# Fitting a nanobody to a bacterial DUF2442 protein

The surface covered by this nanobody runs across helical segments of its target, a bacterial DUF2442 domain-containing protein, and onto a neighbouring loop. It mixes charged side chains with exposed hydrophobic ones.

Target sequence: MIYPIAGYKGGNKISRIINVTANDDYTLLIEFEHGNQIRFNMEEMVRKLPYNAISDLEIFKKFRVEDTAICWDADKPTLIPLRLTVDNILFTIRG

Starting nanobody: EVQLVESGGGVVQPGGSLRLSCAASGFTFSRRVMYWYRQAAGIERELIAAINSRGYADYVDSVKGRFTISRDNSENTMYLQMNSLRAEDTGLYYCATILVDSGGPIIVYWGQGTLVTVSS

Predicted complex (target, then binder):
């Protein structure tokens, strides 16, 4: 009998991000290893702190992809750097 | 050359009001997110409000309901209306913006600040 491990205890199998495309409508197409994809809409998020900085499309499109996060970096740590983790994304989609 | 110049600071009694201005030049103001920060003596500079290019504003909890950020894109100017001022609002107030340097890094630009003193 295989006993599934519930993600409620902090999750343990976070898919790795292999590619991100940012669109002018504030959506991200996030491609994961093994072929899964999420289209994540940030249009409402960019209206509020802390994501206001990436409501500027030039900034929104200038990100760095980590295995489990999307990052926007700046020369000083003010509103940037912002990290959008896979956990943040999954939590937002469920709500 | 990017320039941000704050003005409107002064001395005011608790409960009073001030309106700060930030005059901007050297970039396309109407397309940028603009910010107000403040710095009290001995404390790190803190973000207090932001307004995006479409006019959507948000605030940290400590100033919500008392401060209003706004912008006039025709005048390349951002404002901070501060009402119900408290002693803890005393500090140097900076405007800021964030730009991408043509294929390079994201850079934060600051003004020199305008001093607000709330004293009884």
């Amino acid at each position: 009998m295989i006993y599934p491990i519930a993600g409620y205890k902090g999750g343990n199998k976070i898919s790795r991000i292999i590619n991100v495309t940012a669109n002018d409508d504030y959506t991200l197409l996030i491609e994961f290893e093994h072929g899964n994809q999420i289209r994540f809409n940030m249009e409402e998020m960019v209206r509020k702190l802390p994501y206001n900085a990436i409501s500027d499309l030039e900034i929104f499109k200038k990100f760095r992809v980590e295995d489990t996060a999307i990052c926007w970096d700046a020369d000083k740590p003010t509103l940037i750097p912002l990290r959008l983790t896979v956990d943040n994304i999954l939590f937002t989609i469920r709500g | 050359e990017v320039q941000l110049v704050e003005s409107g600071g002064g001395v005011v009694q608790p409960g009073g009001s001030l309106r700060l201005s930030c005059a901007a030049s050297g970039f396309t103001f109407s397309r940028r997110v603009m910010y107000w920060y403040r710095q009290a003596a001995g404390i790190e500079r803190e973000l207090i409000a932001a307004i995006n290019s479409r006019g959507y504003a948000d605030y940290v909890d400590s100033v919500k309901g008392r401060f209003t950020i706004s912008r006039d894109n025709s005048e390349n100017t951002m404002y901070l209306q501060m009402n119900s001022l408290r002693a803890e609002d005393t500090g140097l107030y900076y405007c800021a913006t964030i730009l991408v340097d043509s294929g390079g890094p994201i850079i934060v630009y600051w003004g020199q600040g305008t001093l607000v003193t709330v004293s009884s």

All structures and outcomes here were computed rather than measured, with each effect judged from a predicted interface. Residues are numbered sequentially along each chain, not by an antibody scheme.

At the start, the nanobody's first binding loop, CDR1, faced target N52, A53, D56 and E58. CDR2 lay against target R47 to L49, and CDR3 reached from target I59 and K62 to the loop around D75. Each candidate was made by mutating the working design, meaning the best nanobody so far.

## 1. R32K/I107H

The predicted consequence of R32K/I107H was stronger binding. In CDR1, lysine kept the salt bridges that arginine had made with target D56 and E58. In CDR3, isoleucine had only grazed target D75, whereas histidine hydrogen-bonded to it. Because the mutations came together, neither could be given the credit. Both entered the working design.

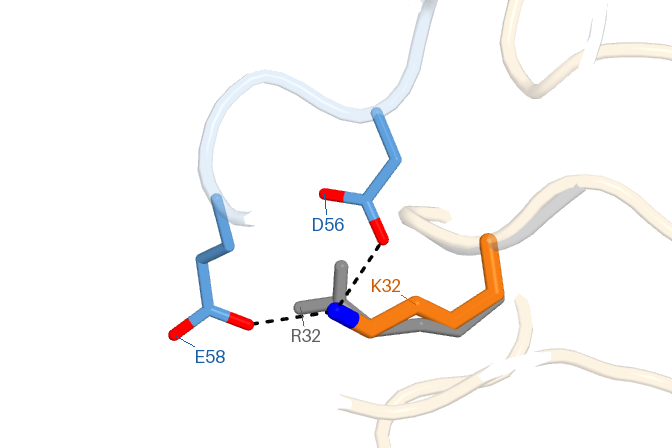
R32K beside target D56 and E58, with the old side chain gray, the new one orange and target residues blue. Only one of the repeated predictions is pictured each time, with dashes for its possible hydrogen bonds; the discussion ignores those that don't recur across predictions.

## 2. H107A

With H107A, the binder was predicted to hold the target about as firmly. Alanine gave up the hydrogen bond to target D75. Binder V33 and A50 also left target N52, while framework Y37 gained contact with target L79. The histidine's hydrogen bond therefore seemed dispensable in this setting, though the working design kept H107.

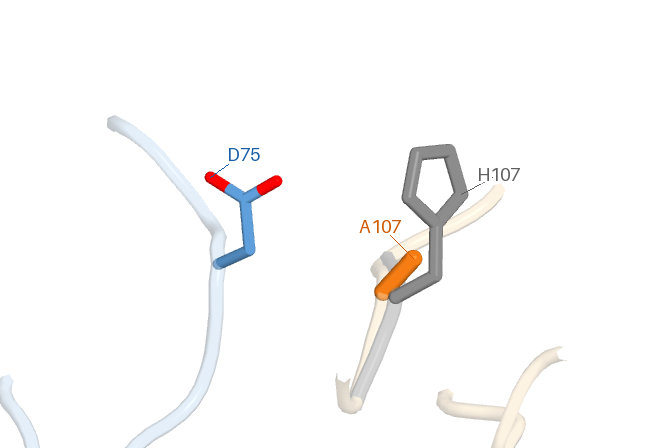
H107A beside target D75.

## 3. K32R/V33I

The K32R/V33I variant was expected to bind far more weakly than the working design. Binder K32 had paired with target D56 and E58, and binder V33 had rested on target N52, but the variant could not be placed reliably. Since arginine had fitted in the starting design, the bulkier isoleucine was a plausible suspect, without contacts to confirm it. Neither mutation was kept.

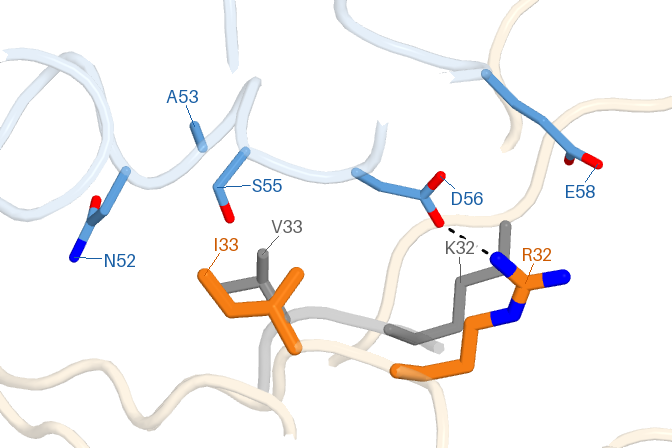
K32R/V33I with target N52, A53, S55, D56 and E58.

## 4. I106H

Modelled in complex with the target, I106H was seemingly a stronger binder. Isoleucine had lain against target K62 and A74. Histidine touched target I59 and K62, hydrogen-bonded to the K62 backbone, and made backbone-to-backbone bonds with target D73 and D75. Binder P105 settled onto target D73 to D75, while binder G104 lost its bond to target K62. A compact polar ring may have helped CDR3 align with the target loop. H106 was carried forward.

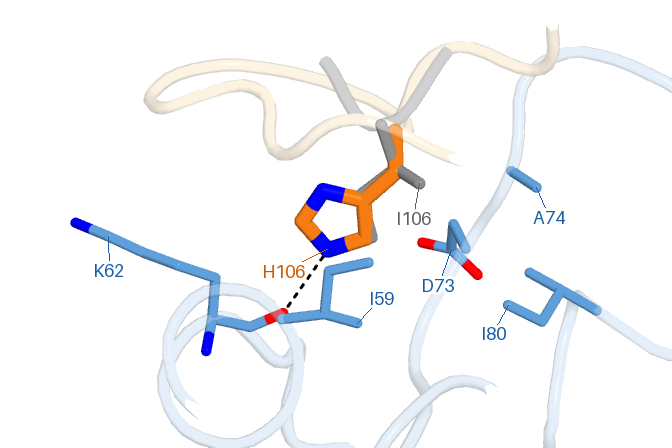
I106H among target I59, K62, D73, A74 and I80.

## 5. A50N/Y56D

A50N/Y56D greatly weakened predicted binding. In CDR2, asparagine kept alanine's contact with target N52 and added a hydrogen bond, while aspartate replaced tyrosine's packing against target R47 with a salt bridge. These apparently favorable contacts did not explain the result, although new polar interactions do not always repay the cost of shedding water. The pair was dropped.

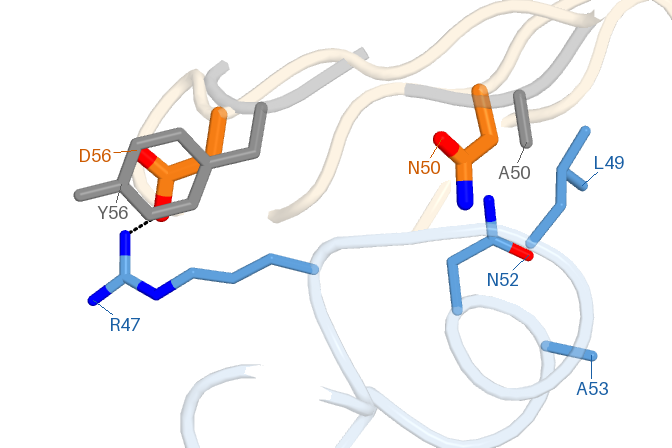
A50N/Y56D near target R47, L49, N52 and A53.

## 6. H106F/H107D

With H106F/H107D, the modelled binder held the target less firmly. Phenylalanine spread onto target W72, D73 and A74 but lacked the hydrogen bonds of binder H106. Aspartate exchanged histidine's bond to target D75 for a salt bridge with target K76. The new contacts may not have offset the lost bonds, and both histidines stayed.

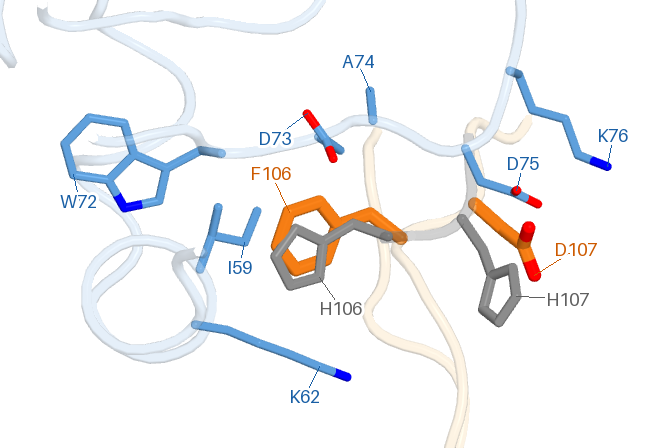
H106F/H107D with target I59, K62 and W72 to K76.

## 7. P105M

P105M was expected to give much weaker binding than the working design. Proline had lain along target D73, A74 and D75, whereas methionine only brushed D75. Binder H106 gained some packing but lost its backbone bond to target D73. Proline restricts its own backbone, so it probably held CDR3 in a shape suited to this loop. It was retained.

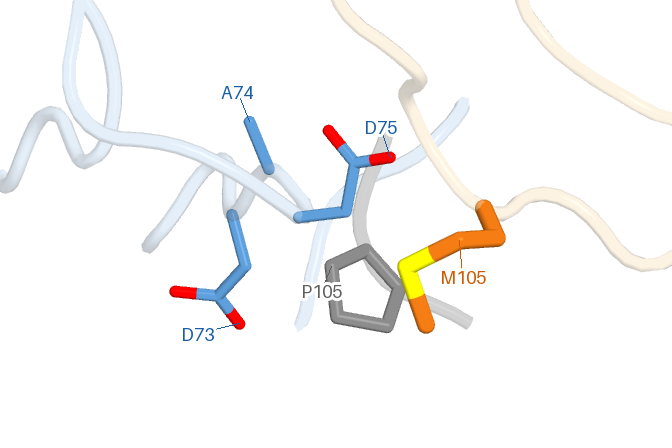
P105M beside target D73, A74 and D75.

## 8. R54K/H106F

In the modelled complex, R54K/H106F appeared to be a weaker binder. Binder R54 had formed a salt bridge with target E43 while sitting near the like charge of target R47; lysine found no lasting partner. Phenylalanine again traded histidine's hydrogen bonds for wider packing. Either loss could have mattered, and neither mutation was adopted.

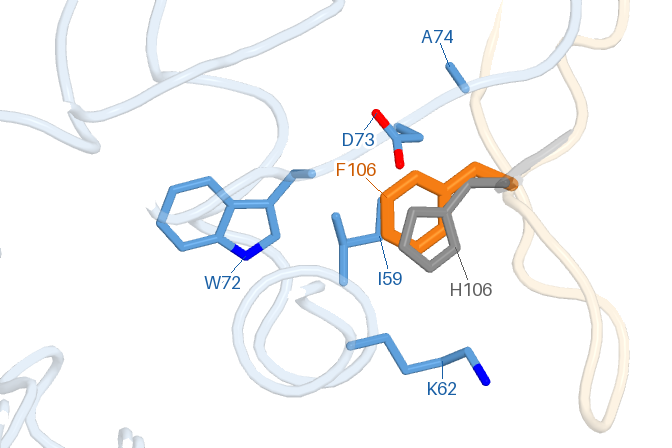
H106F among target I59, K62, W72, D73 and A74.

## 9. H106L/H107I

The computed consequence of H106L/H107I was weaker binding. Leucine kept the backbone bond to target D75 but lost the hydrogen bonds to target K62 and D73. Isoleucine, unlike binder H107, made no consistent contact. Binder P105 and V108 also lost contacts with the target loop, suggesting that this stretch of CDR3 had loosened. The working design stood.

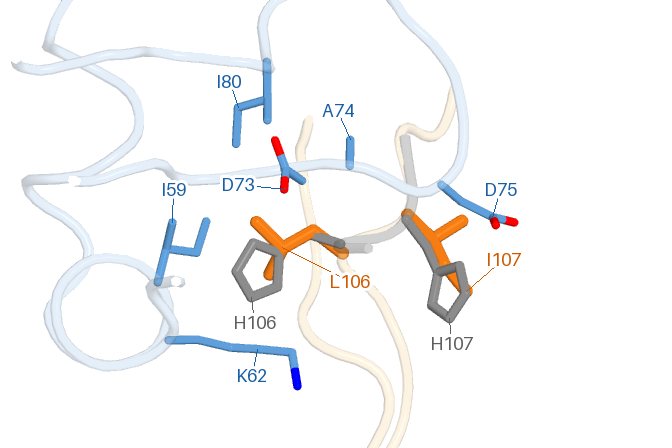
H106L/H107I with target I59, K62, D73 to D75 and I80.

## 10. Y35F/P105L

With Y35F/P105L, the binder was predicted to hold the target far less firmly. In CDR1, phenylalanine rested on target A53 as tyrosine had. Leucine only skimmed target A74 and D75, where proline had fitted closely. The resemblance to P105M pointed toward the missing proline, though a cost from removing tyrosine's hydroxyl could not be excluded. Both mutations were discarded.

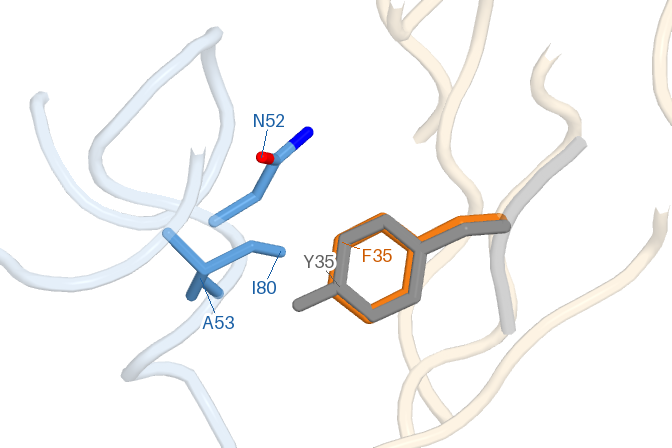
Y35F near target N52, A53 and I80.

## 11. K32H

The K32H variant was expected to bind more weakly than the working design. Lysine's salt bridges with target D56 and E58 gave way to a hydrogen bond with D56, and binder V33 left target N52. Histidine is shorter and mostly uncharged at neutral pH, so it probably matched this acidic patch less well. K32 stayed.

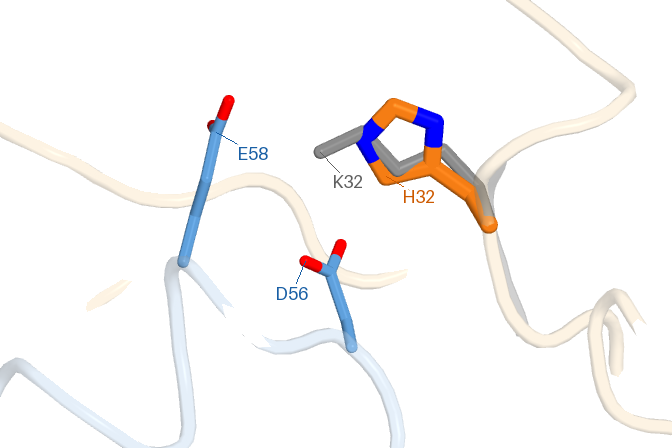
K32H beside target D56 and E58.

## 12. H106Y/H107R

Modelled against the target, H106Y/H107R seemed a weaker binder. Tyrosine still hydrogen-bonded to the backbone of target K62 and also reached target I80, but the backbone pairing with target D73 and D75 disappeared. Arginine lost histidine's bond to D75 and found no stable replacement. The K62 bond alone was apparently insufficient, and the candidate was set aside.

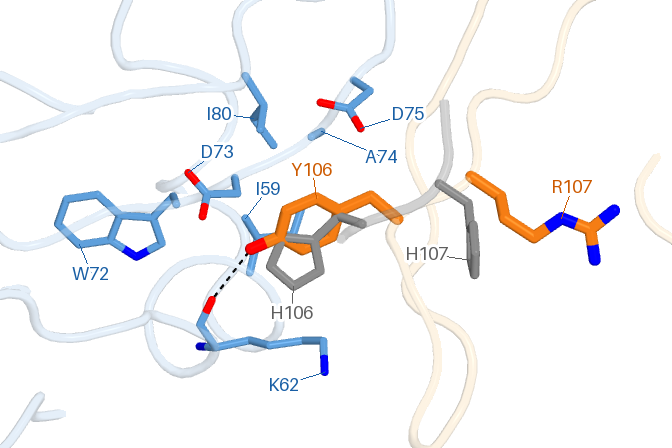
H106Y/H107R with target I59, K62, W72 to D75 and I80.

## 13. I98F

I98F weakened predicted binding. This CDR3 isoleucine had spanned target I59 and I80, whereas phenylalanine touched only I80. Binder V108 also lost its backbone bond to target K76 and its contact with target T78. The larger, flat ring presumably fitted this hydrophobic patch less well, and I98 remained.

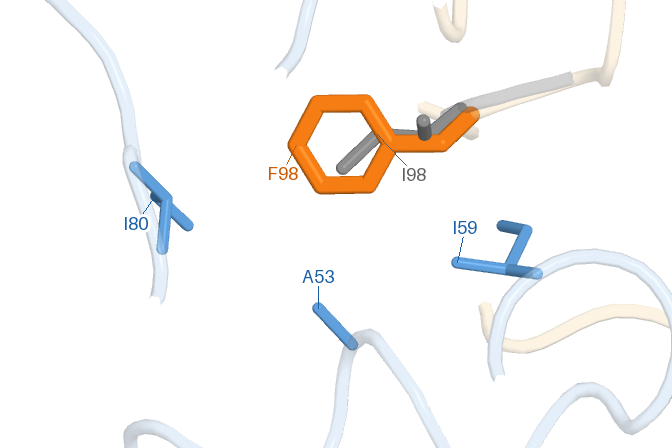
I98F near target A53, I59 and I80.

## 14. D58A/V108P

With D58A/V108P, the binder's computed hold on the target was far weaker. Binder D58 in CDR2 had touched target K48 and L49 and bonded to the L49 backbone. Binder V108 had used its own backbone to bond with target D75 and K76. No reliable placement emerged for the variant, so any explanation was tentative: alanine lacks aspartate's carboxylate, and proline has no backbone NH to donate. Neither was kept.

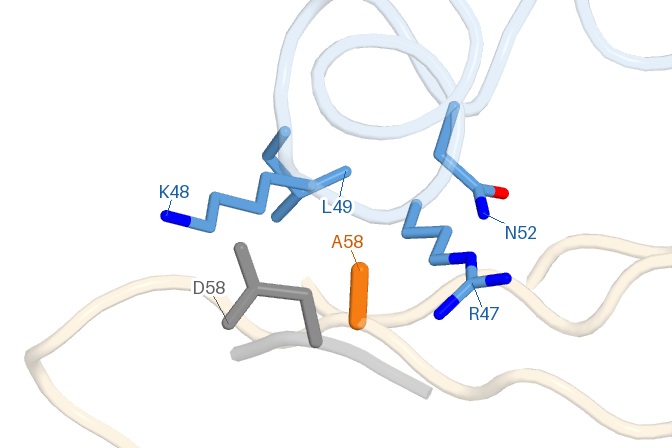
D58A near target R47, K48, L49 and N52.

## 15. P105D/V108Y

The P105D/V108Y variant was expected to bind much more weakly than the working design. Aspartate replaced proline's snug fit with a negative charge near target D75. Tyrosine touched target L79 but gave up valine's backbone bonds, and binder H106 lost its bonds to target K62 and D73. Repulsion and a displaced CDR3 may both have contributed. The working design was unchanged.

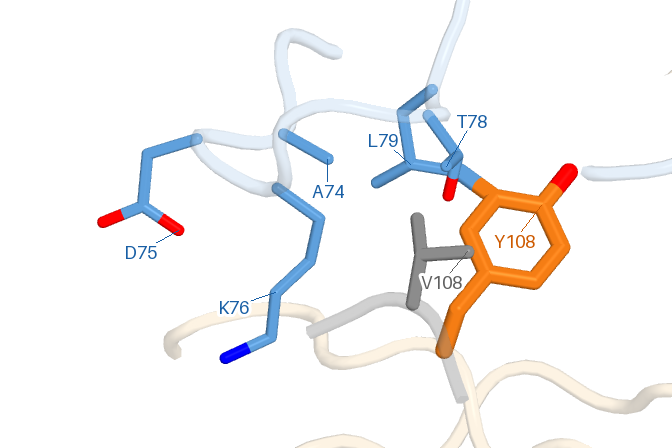
V108Y beside target A74, D75, K76, T78 and L79.

## 16. R54W/Y56E

Modelled in complex, R54W/Y56E was seemingly a stronger binder. Tryptophan gave up arginine's salt bridge with target E43, but removed a positive charge near target R47 and lay against target Y26, R47 and S55. Glutamate preserved tyrosine's packing against R47 and added a salt bridge, whereas the shorter aspartate in candidate 5 had made only the bridge. An aromatic ring and an acid both plausibly suit an arginine, though their contributions were not separated. Both were kept.

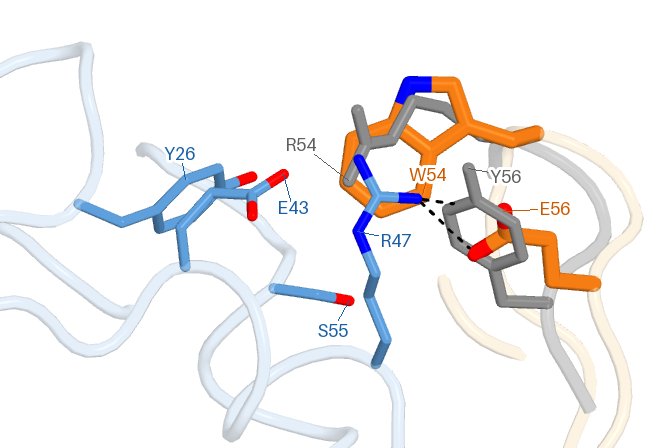
R54W/Y56E with target Y26, E43, R47 and S55.

## What this target wants from a binder

Candidate 16 was the best design overall, carrying R32K/R54W/Y56E/I106H/I107H. It was predicted to bind far better than the starting nanobody, with moderate confidence in its modelled interface.

Final nanobody: EVQLVESGGGVVQPGGSLRLSCAASGFTFSRKVMYWYRQAAGIERELIAAINSWGEADYVDSVKGRFTISRDNSENTMYLQMNSLRAEDTGLYYCATILVDSGGPHHVYWGQGTLVTVSS

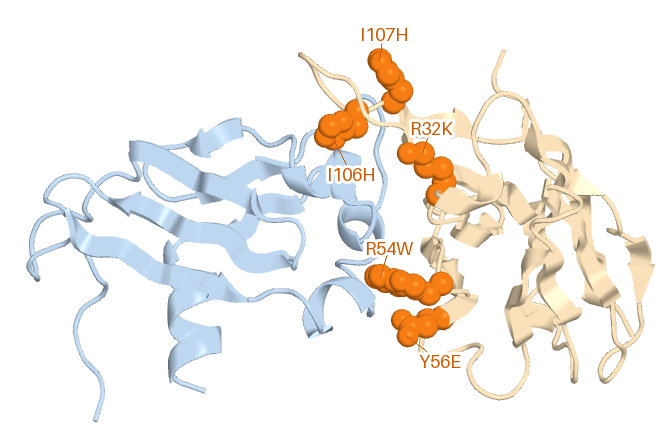
The final complex, with the target pale blue, the binder pale orange and side chains that differ from the start as orange spheres.

The predictions favored a CDR3 that paired its backbone with the target loop from D73 to K76. That meant a rigid proline at binder position 105, a compact polar histidine at 106, and probably valine at 108. Position 107 tolerated alanine when tested alone, while 98 preferred isoleucine to phenylalanine for spanning target I59 and I80.

Elsewhere, they favored a long, positive side chain at binder position 32, facing target D56 and E58. Around target R47, they favored tryptophan at binder position 54 together with glutamate at 56.

The clearest change to avoid was replacing binder P105, since every candidate that did so was predicted to bind far more weakly. Hydrophobic or larger aromatic replacements for binder H106 were also disfavored, although each came with a second mutation. Binder V33, Y35, A50 and D58 were changed only in pairs that fared very poorly, so keeping them is a precaution rather than an established requirement.